Researcher: The target is a bacterial HTH araC/xylS-type domain-containing protein: MPMQHAVIGALPGGKLRRVMAYIQSNLHRELRLAELSAVVHMSPYHFARLFKRATGVSPYRFVVHRRMDASIALLTTSTSSISSIARAVGFKTASHFATTFRRLTGVTPSAYQAGRAGVANSRAATSSARHSA

The starting antibody Fv, numbered sequentially along each chain, is: VH: EVQLQESGPSLVKPSQTLSLTCSVTGDSITSGLWSWIRKFPGNKLEYMGYIASSGKIYYHPSLKSRISITRDTSKNQHYLQLSSVTTEDTATYYCANSKLEYWGEGTLVTVSA VL: DIVLTQSPATLSVTPGDSVSLSCRASQSDLFSIHWYQQKSHESPRLLIKYSSDLESGIPSRFSGSGSGTDFTLSINSVETEDFGMYFCQQGMVQPFTFGGGTKLEIK

Here is the predicted structure of the unmutated complex.
Amino acid sequence: MPMQHAVIGALPGGKLRRVMAYIQSNLHRELRLAELSAVVHMSPYHFARLFKRATGVSPYRFVVHRRMDASIALLTTSTSSISSIARAVGFKTASHFATTFRRLTGVTPSAYQAGRAGVANSRAATSSARHSA
Amino acid sequence: EVQLQESGPSLVKPSQTLSLTCSVTGDSITSGLWSWIRKFPGNKLEYMGYIASSGKIYYHPSLKSRISITRDTSKNQHYLQLSSVTTEDTATYYCANSKLEYWGEGTLVTVSA
Amino acid sequence: DIVLTQSPATLSVTPGDSVSLSCRASQSDLFSIHWYQQKSHESPRLLIKYSSDLESGIPSRFSGSGSGTDFTLSINSVETEDFGMYFCQQGMVQPFTFGGGTKLEIK
Repeated sequence: MPMQHAVIGALPGGKLRRVMAYIQSNLHRELRLAELSAVVHMSPYHFARLFKRATGVSPYRFVVHRRMDASIALLTTSTSSISSIARAVGFKTASHFATTFRRLTGVTPSAYQAGRAGVANSRAATSSARHSA
Repeated sequence: EVQLQESGPSLVKPSQTLSLTCSVTGDSITSGLWSWIRKFPGNKLEYMGYIASSGKIYYHPSLKSRISITRDTSKNQHYLQLSSVTTEDTATYYCANSKLEYWGEGTLVTVSA
Repeated sequence: DIVLTQSPATLSVTPGDSVSLSCRASQSDLFSIHWYQQKSHESPRLLIKYSSDLESGIPSRFSGSGSGTDFTLSINSVETEDFGMYFCQQGMVQPFTFGGGTKLEIK
């Protein structure tokens, strides 16, 4: 089947909202690209391109970002264990969760839960002389 | 329906302690996280800190030496104290719930001699 | 601290226009921000959470997108009740910060 005059822009807003709602409701479990694309009746490849154009990130990064947002909410409201939080937001291991969390936020989940979060603690300690932003 | 309402004096003198109460109805403050935010003249918003249901506290680093957020779970209230105030602390003060979905009406506090 | 720079500072439009408001983060690759509306004499109202999730009860003419350092709030066909201040906020890196705001006003 030749590609007809395919939509060049972004995923239509209704389909975008539908797949975003699906992701949000299913963060705790494995989410496959084929599964997400099926929510909006697209091939995985076509879906991934349109999704990225609409949101600015790939479906994979979007899921990781939503899991991180959910984990931040749990870390700020509770003293639950890091492993229980990791599982609640869809990571199979606390180690992978901690590595991903630190890469994206600059601190470990345990440090964040303790209130020593943010990129600024290293810069604040040195920035009186250096001018970090 | 969750409702929040700030109360306290509208005028505070420099060097005094600003004390505000947030009264919460429709939810228990033993659930979630309860925040204080202020809005300066000129529309600048500052997230001041929170007290979580666990009793865990977070303060904005620039306020850490002057701020105290506490609660009374039997009254379903949480409190803001800001010591050693200056005219630069003049702002509208809001309390809010954890997702910042529900905000109090806000109370203007003027710091003036 | 993460500085969120909103542009334009003021946007004058006629009802029915479609607009985009910008929020740019200073140094971090943020993965999400939130958007609030504040009308005169009212408290802030959450519109968009996590960059793109429309809050319950908010009209579908509002939408959000972006990641990294660049985020956008879009209003398709502005209505008269939409005039007021719009703020972005990040709740990822402590201290949590707000943008300086964009005023949406009638032309």

Modeller: All structures and binding outcomes here are computed predictions, not measurements.

Researcher: What does heavy K56F/light V93Y do?

Modeller: Heavy Lys56 hydrogen-bonds to the backbone of target Leu75 and Gln113, while light Val93 has no stable contact. The variant ranks far lower and cannot be placed reliably. Phenylalanine cannot donate those bonds, though either mutation could be responsible.

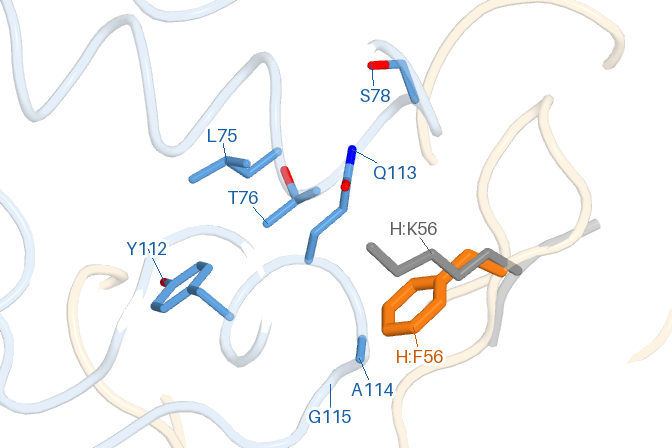
Heavy K56F overlaid on the parent's pose near target Leu75 and Gln113, with the old side chain gray, the new orange and target residues blue. Dashes in these pictures mark polar contacts in a single prediction; a bond that most other predictions lack is treated as absent in the text.

Researcher: And heavy Y58Q?

Modeller: Tyr58, in CDR-H2, has no lasting hold on the target. The mutation is predicted to be beneficial and joins the parent. The pose shifts and Gln58 hydrogen-bonds to the backbone of target Gly115; a flexible amide probably suits this loop.

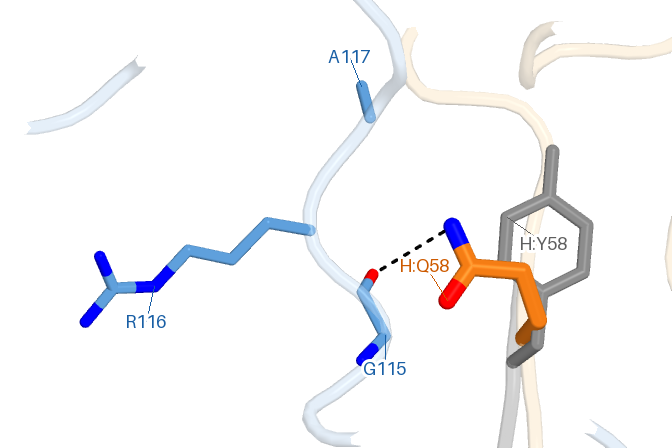
Heavy Y58Q beside target Gly115, Arg116 and Ala117.

Researcher: How about light Y50K/G91A?

Modeller: Tyr50 lies against target Arg66 and Asp69, with a backbone hydrogen bond to Arg66; Gly91 grazes target Ile72 and Tyr112. Predicted affinity is far lower, with no dependable pose. Lysine may be repelled by Arg66, or alanine may crowd the interface.

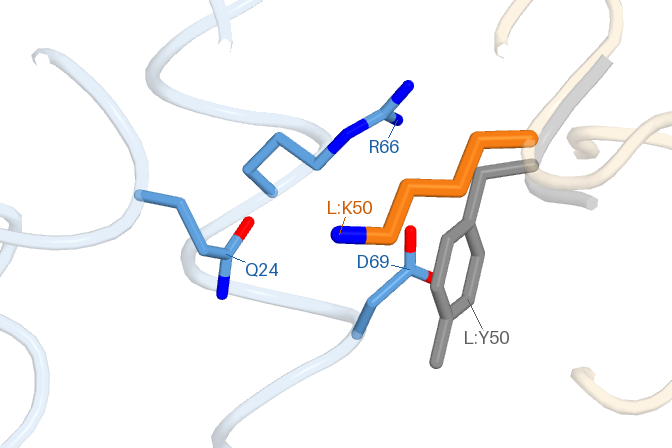
Light Y50K overlaid on the parent's pose near target Arg66 and Asp69.

Researcher: What about the opposite charge, light Y50E?

Modeller: It removes the same ring from target Arg66 and Asp69, and ranks far lower, with its placement uncertain. This mixed-charge patch seems to prefer an aromatic face to either charge.

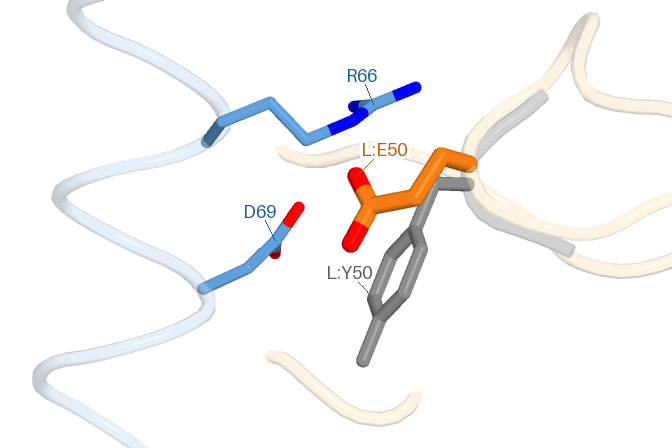
Light Y50E overlaid on the parent's pose near target Arg66 and Asp69.

Researcher: How does heavy S54E/light V93S fare?

Modeller: Heavy Ser54 brushes target Thr77 and Ser78; light Val93 brushes target Thr105 and Gly118. The pair is predicted to be strongly deleterious, and no reliable complex emerges. Such faint contacts don't explain the loss.

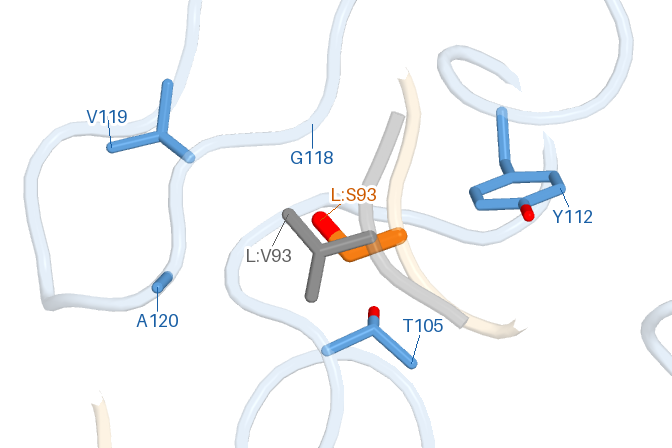
Light V93S overlaid on the parent's pose near target Thr105 and Gly118.

Researcher: And heavy L33Y/S54L?

Modeller: Leu33 rests on target Thr76 and Thr77, and Ser54 skims Thr77 and Ser78. This variant ranks far lower. Tyr33 keeps only Thr76 and Leu54 just reaches target Thr79, although backbone bonds appear elsewhere. Extra bulk may fit poorly around Thr77.

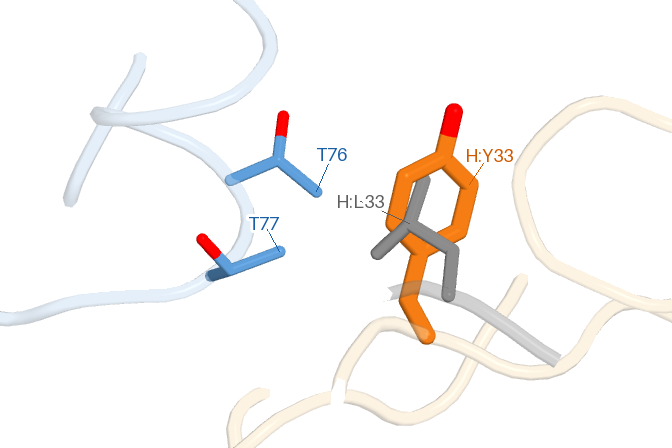
Heavy L33Y beside target Thr76 and Thr77.

Researcher: What happens with heavy G32Q/light M92Y?

Modeller: Heavy Gly32 grazes target Thr77. Light Met92 contacts target Ile72, and its backbone hydrogen-bonds to target Tyr112. Predicted affinity is much lower, and the pose is unresolved. A rigid ring may not fit where methionine does, but the mutations aren't separated.

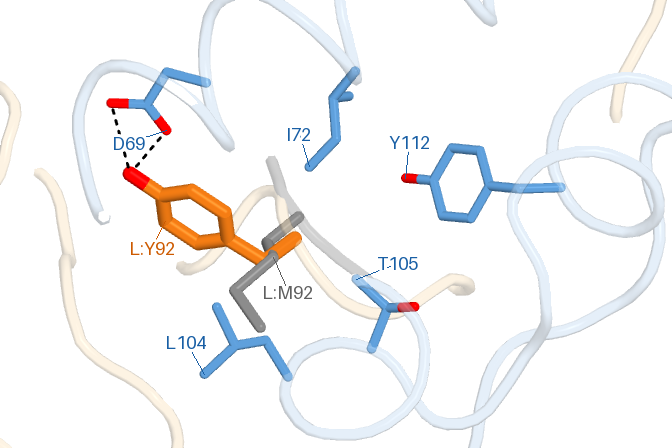
Light M92Y near target Ile72, Thr105 and Tyr112.

Researcher: Light F31I/Y50K?

Modeller: Phe31, in CDR-L1, nestles among target His65, Met68, Asp69 and Leu104, while Tyr50 covers Arg66 and Asp69. The variant ranks far lower, without a trustworthy pose. Two rings leave the same helix face, and either loss might suffice.

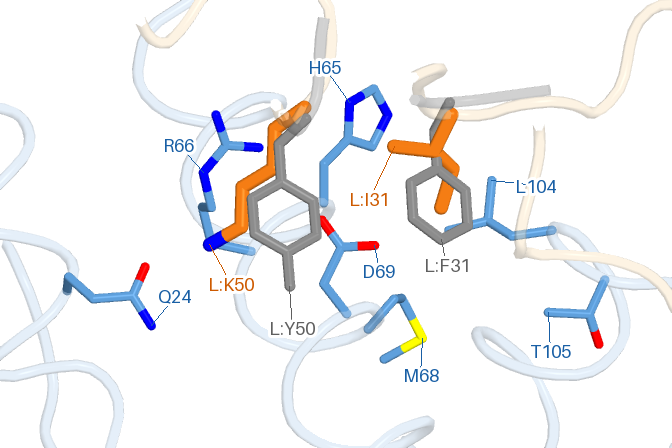
Light F31I/Y50K overlaid on the parent's pose near target His65, Arg66, Met68 and Asp69.

Researcher: And light F31N alone?

Modeller: This takes the ring from that same pocket and is predicted to be strongly deleterious. No convincing pose remains, probably because a small amide cannot cover target Met68 and Leu104.

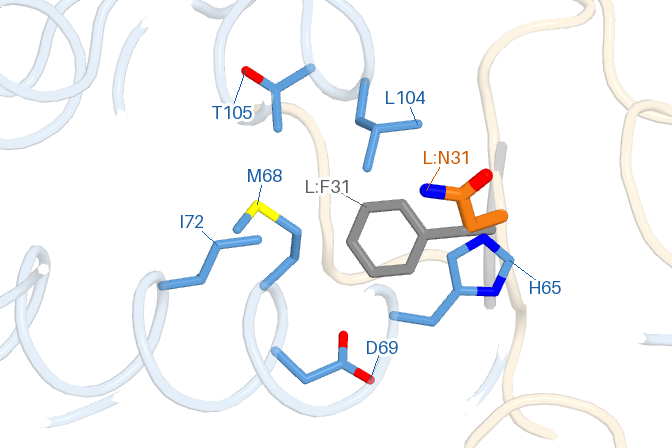
Light F31N overlaid on the parent's pose near target His65, Met68 and Leu104.

Researcher: What of light L54W/Q94R?

Modeller: Leu54 just reaches target Arg17, and Gln94 lies against target Tyr112 and Ala117. The variant ranks higher and becomes the parent. Trp54 spreads over target Leu16 and Arg17, while Arg94 hydrogen-bonds to Tyr112's backbone and contacts Gly115. Light Phe31 gains a backbone bond to target His65. Both the broader ring and the longer donor plausibly help.

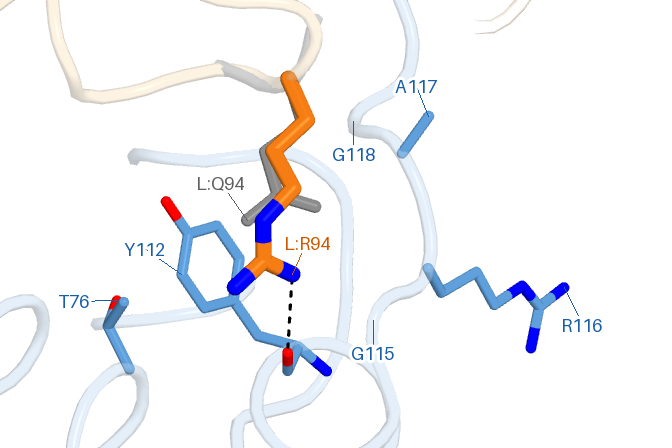
Light Q94R near target Tyr112, Gly115 and Ala117.

Researcher: Then light W54L/R94P?

Modeller: Trp54 covers target Leu16 and Arg17, and Arg94 bonds to Tyr112's backbone. Predicted affinity is lower. The pose shifts, Leu54 only grazes Arg17, and Pro94 touches Tyr112 and Ala117 without a hydrogen bond. Phe31's backbone bond goes too. This supports the Trp54–Arg94 pair without dividing the credit.

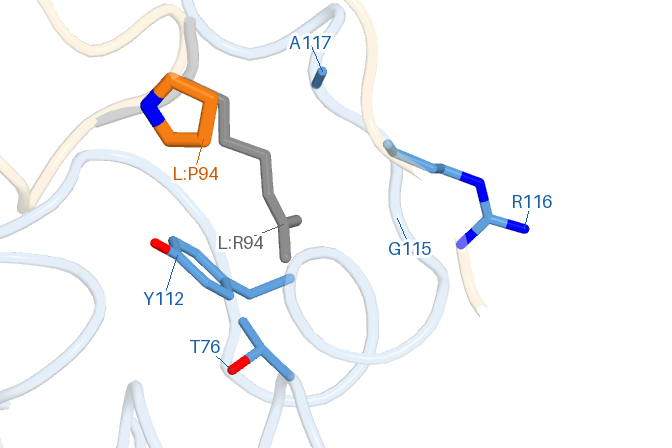
Light R94P near target Tyr112 and Ala117.

Researcher: How does light F31H do?

Modeller: Phe31 now contacts target His65, Met68, Asp69, Ile72, Leu104 and Thr105. The variant ranks lower. In a shifted pose, His31 hydrogen-bonds to Asp69 and His65's backbone but leaves the hydrophobic residues. Even new salt bridges elsewhere apparently cannot replace that packing.

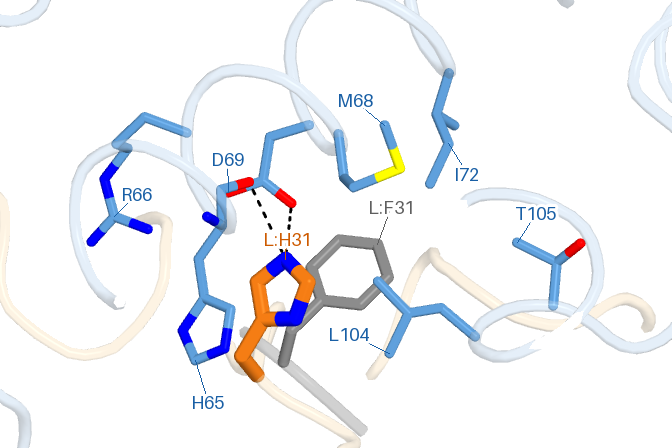
Light F31H near target His65, Met68, Asp69 and Leu104.

Researcher: And heavy G32L?

Modeller: Gly32 is only fleetingly near target Thr77. The mutation is predicted to be neutral, so the parent stays. Leu32 finds no consistent partner, suggesting this position contributes little.

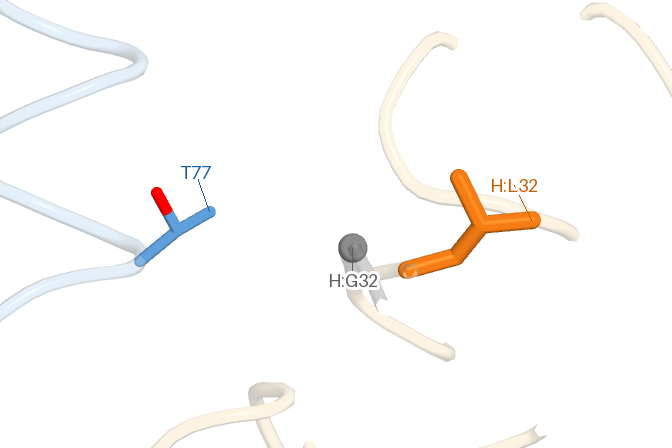
Heavy G32L beside target Thr77.

Researcher: What about heavy K56L/Q58S?

Modeller: Lys56 and Gln58 hydrogen-bond to the backbone of target Gln113 and Gly115, respectively. Predicted affinity is lower. Both bonds vanish and the pose shifts, probably because leucine has no side-chain donor and serine is too short.

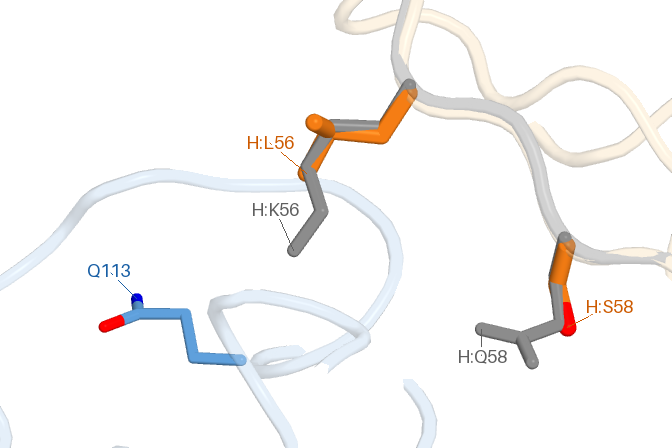
Heavy K56L/Q58S near target Gln113, with the parent overlaid on the new pose.

Researcher: Heavy L33A/light F96W?

Modeller: Heavy Leu33 sits against target Thr76 and Thr77, and light Phe96 skims target Tyr112. The variant ranks about level with the parent and is not kept. Ala33 gives up most of that packing, while Trp96 hydrogen-bonds to Tyr112, so loss and gain may cancel.

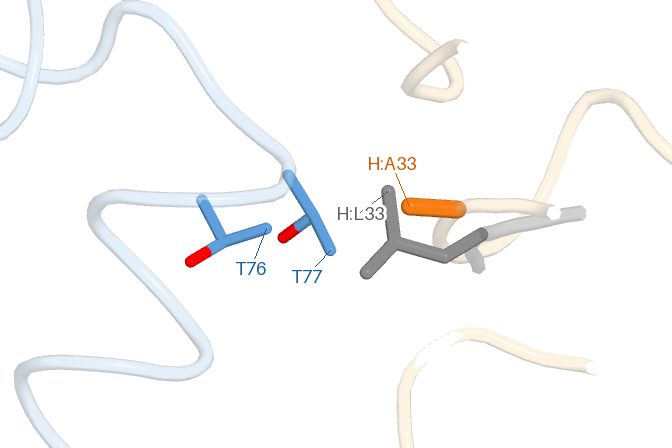
Heavy L33A beside target Thr76 and Thr77.

Researcher: And light S51T/V93L?

Modeller: Ser51 has no stable contact, and Val93 brushes target Thr105. The pair is predicted to be beneficial and is kept. Thr51 grazes target Thr55, Leu93 settles against Thr105 and Gly118, and light Arg94 gains a bond to target Arg116's backbone. Leucine's extra reach is a plausible, though unisolated, cause.

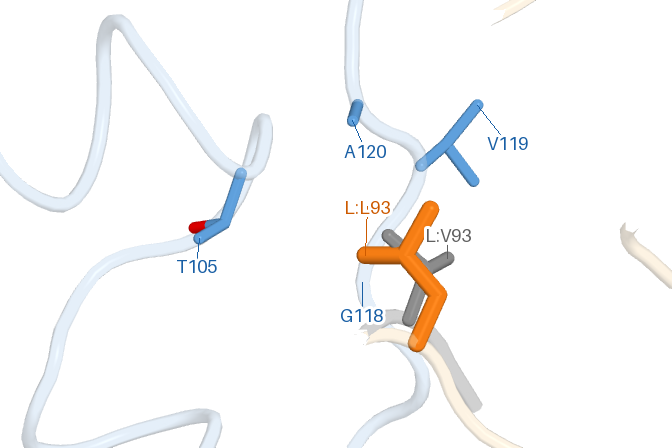
Light V93L near target Thr105 and Gly118.

Researcher: Which design is best overall?

Modeller: The one with heavy Y58Q and light S51T/L54W/V93L/Q94R, which ranks far higher than the start and has a confidently predicted interface: VH: EVQLQESGPSLVKPSQTLSLTCSVTGDSITSGLWSWIRKFPGNKLEYMGYIASSGKIQYHPSLKSRISITRDTSKNQHYLQLSSVTTEDTATYYCANSKLEYWGEGTLVTVSA VL: DIVLTQSPATLSVTPGDSVSLSCRASQSDLFSIHWYQQKSHESPRLLIKYTSDWESGIPSRFSGSGSGTDFTLSINSVETEDFGMYFCQQGMLRPFTFGGGTKLEIK

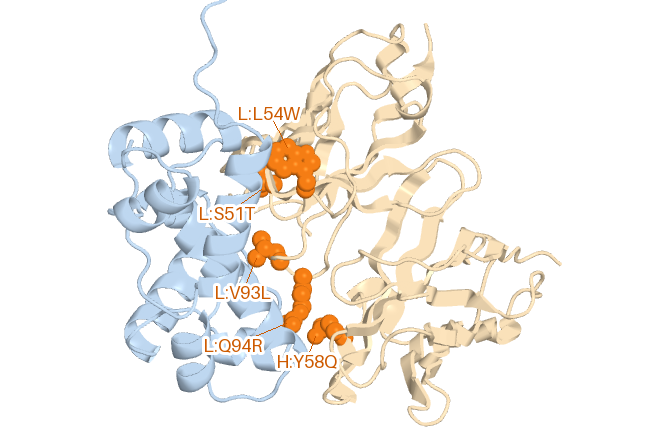
The final complex, with the target pale blue, the binder pale orange and side chains that differ from the start as orange spheres.

Researcher: What does this target want from a binder?

Modeller: The predictions favor two light-chain aromatics on the target helix spanning His65 to Ile72: Phe31 in the hydrophobic pocket by Met68 and Leu104, and Tyr50 over Arg66 and Asp69. These have the clearest single-mutation support. Paired mutations suggest flexible nonpolar side chains at light 92 and 93, near target Ile72 and Thr105, and tryptophan at light 54, over target Leu16 and Arg17.

Target backbone from Tyr112 to Arg116 appears to suit long hydrogen-bond donors, notably heavy Lys56 and light Arg94. Heavy Gln58 is favored too, though its bond is not evident in the final model.

The predictions argue against polar residues at light 31 and charge at light 50. Less certainly, they disfavor losing those long donors, rings at light 92 or 93, and added bulk at heavy 33 and 54, beside target Thr77.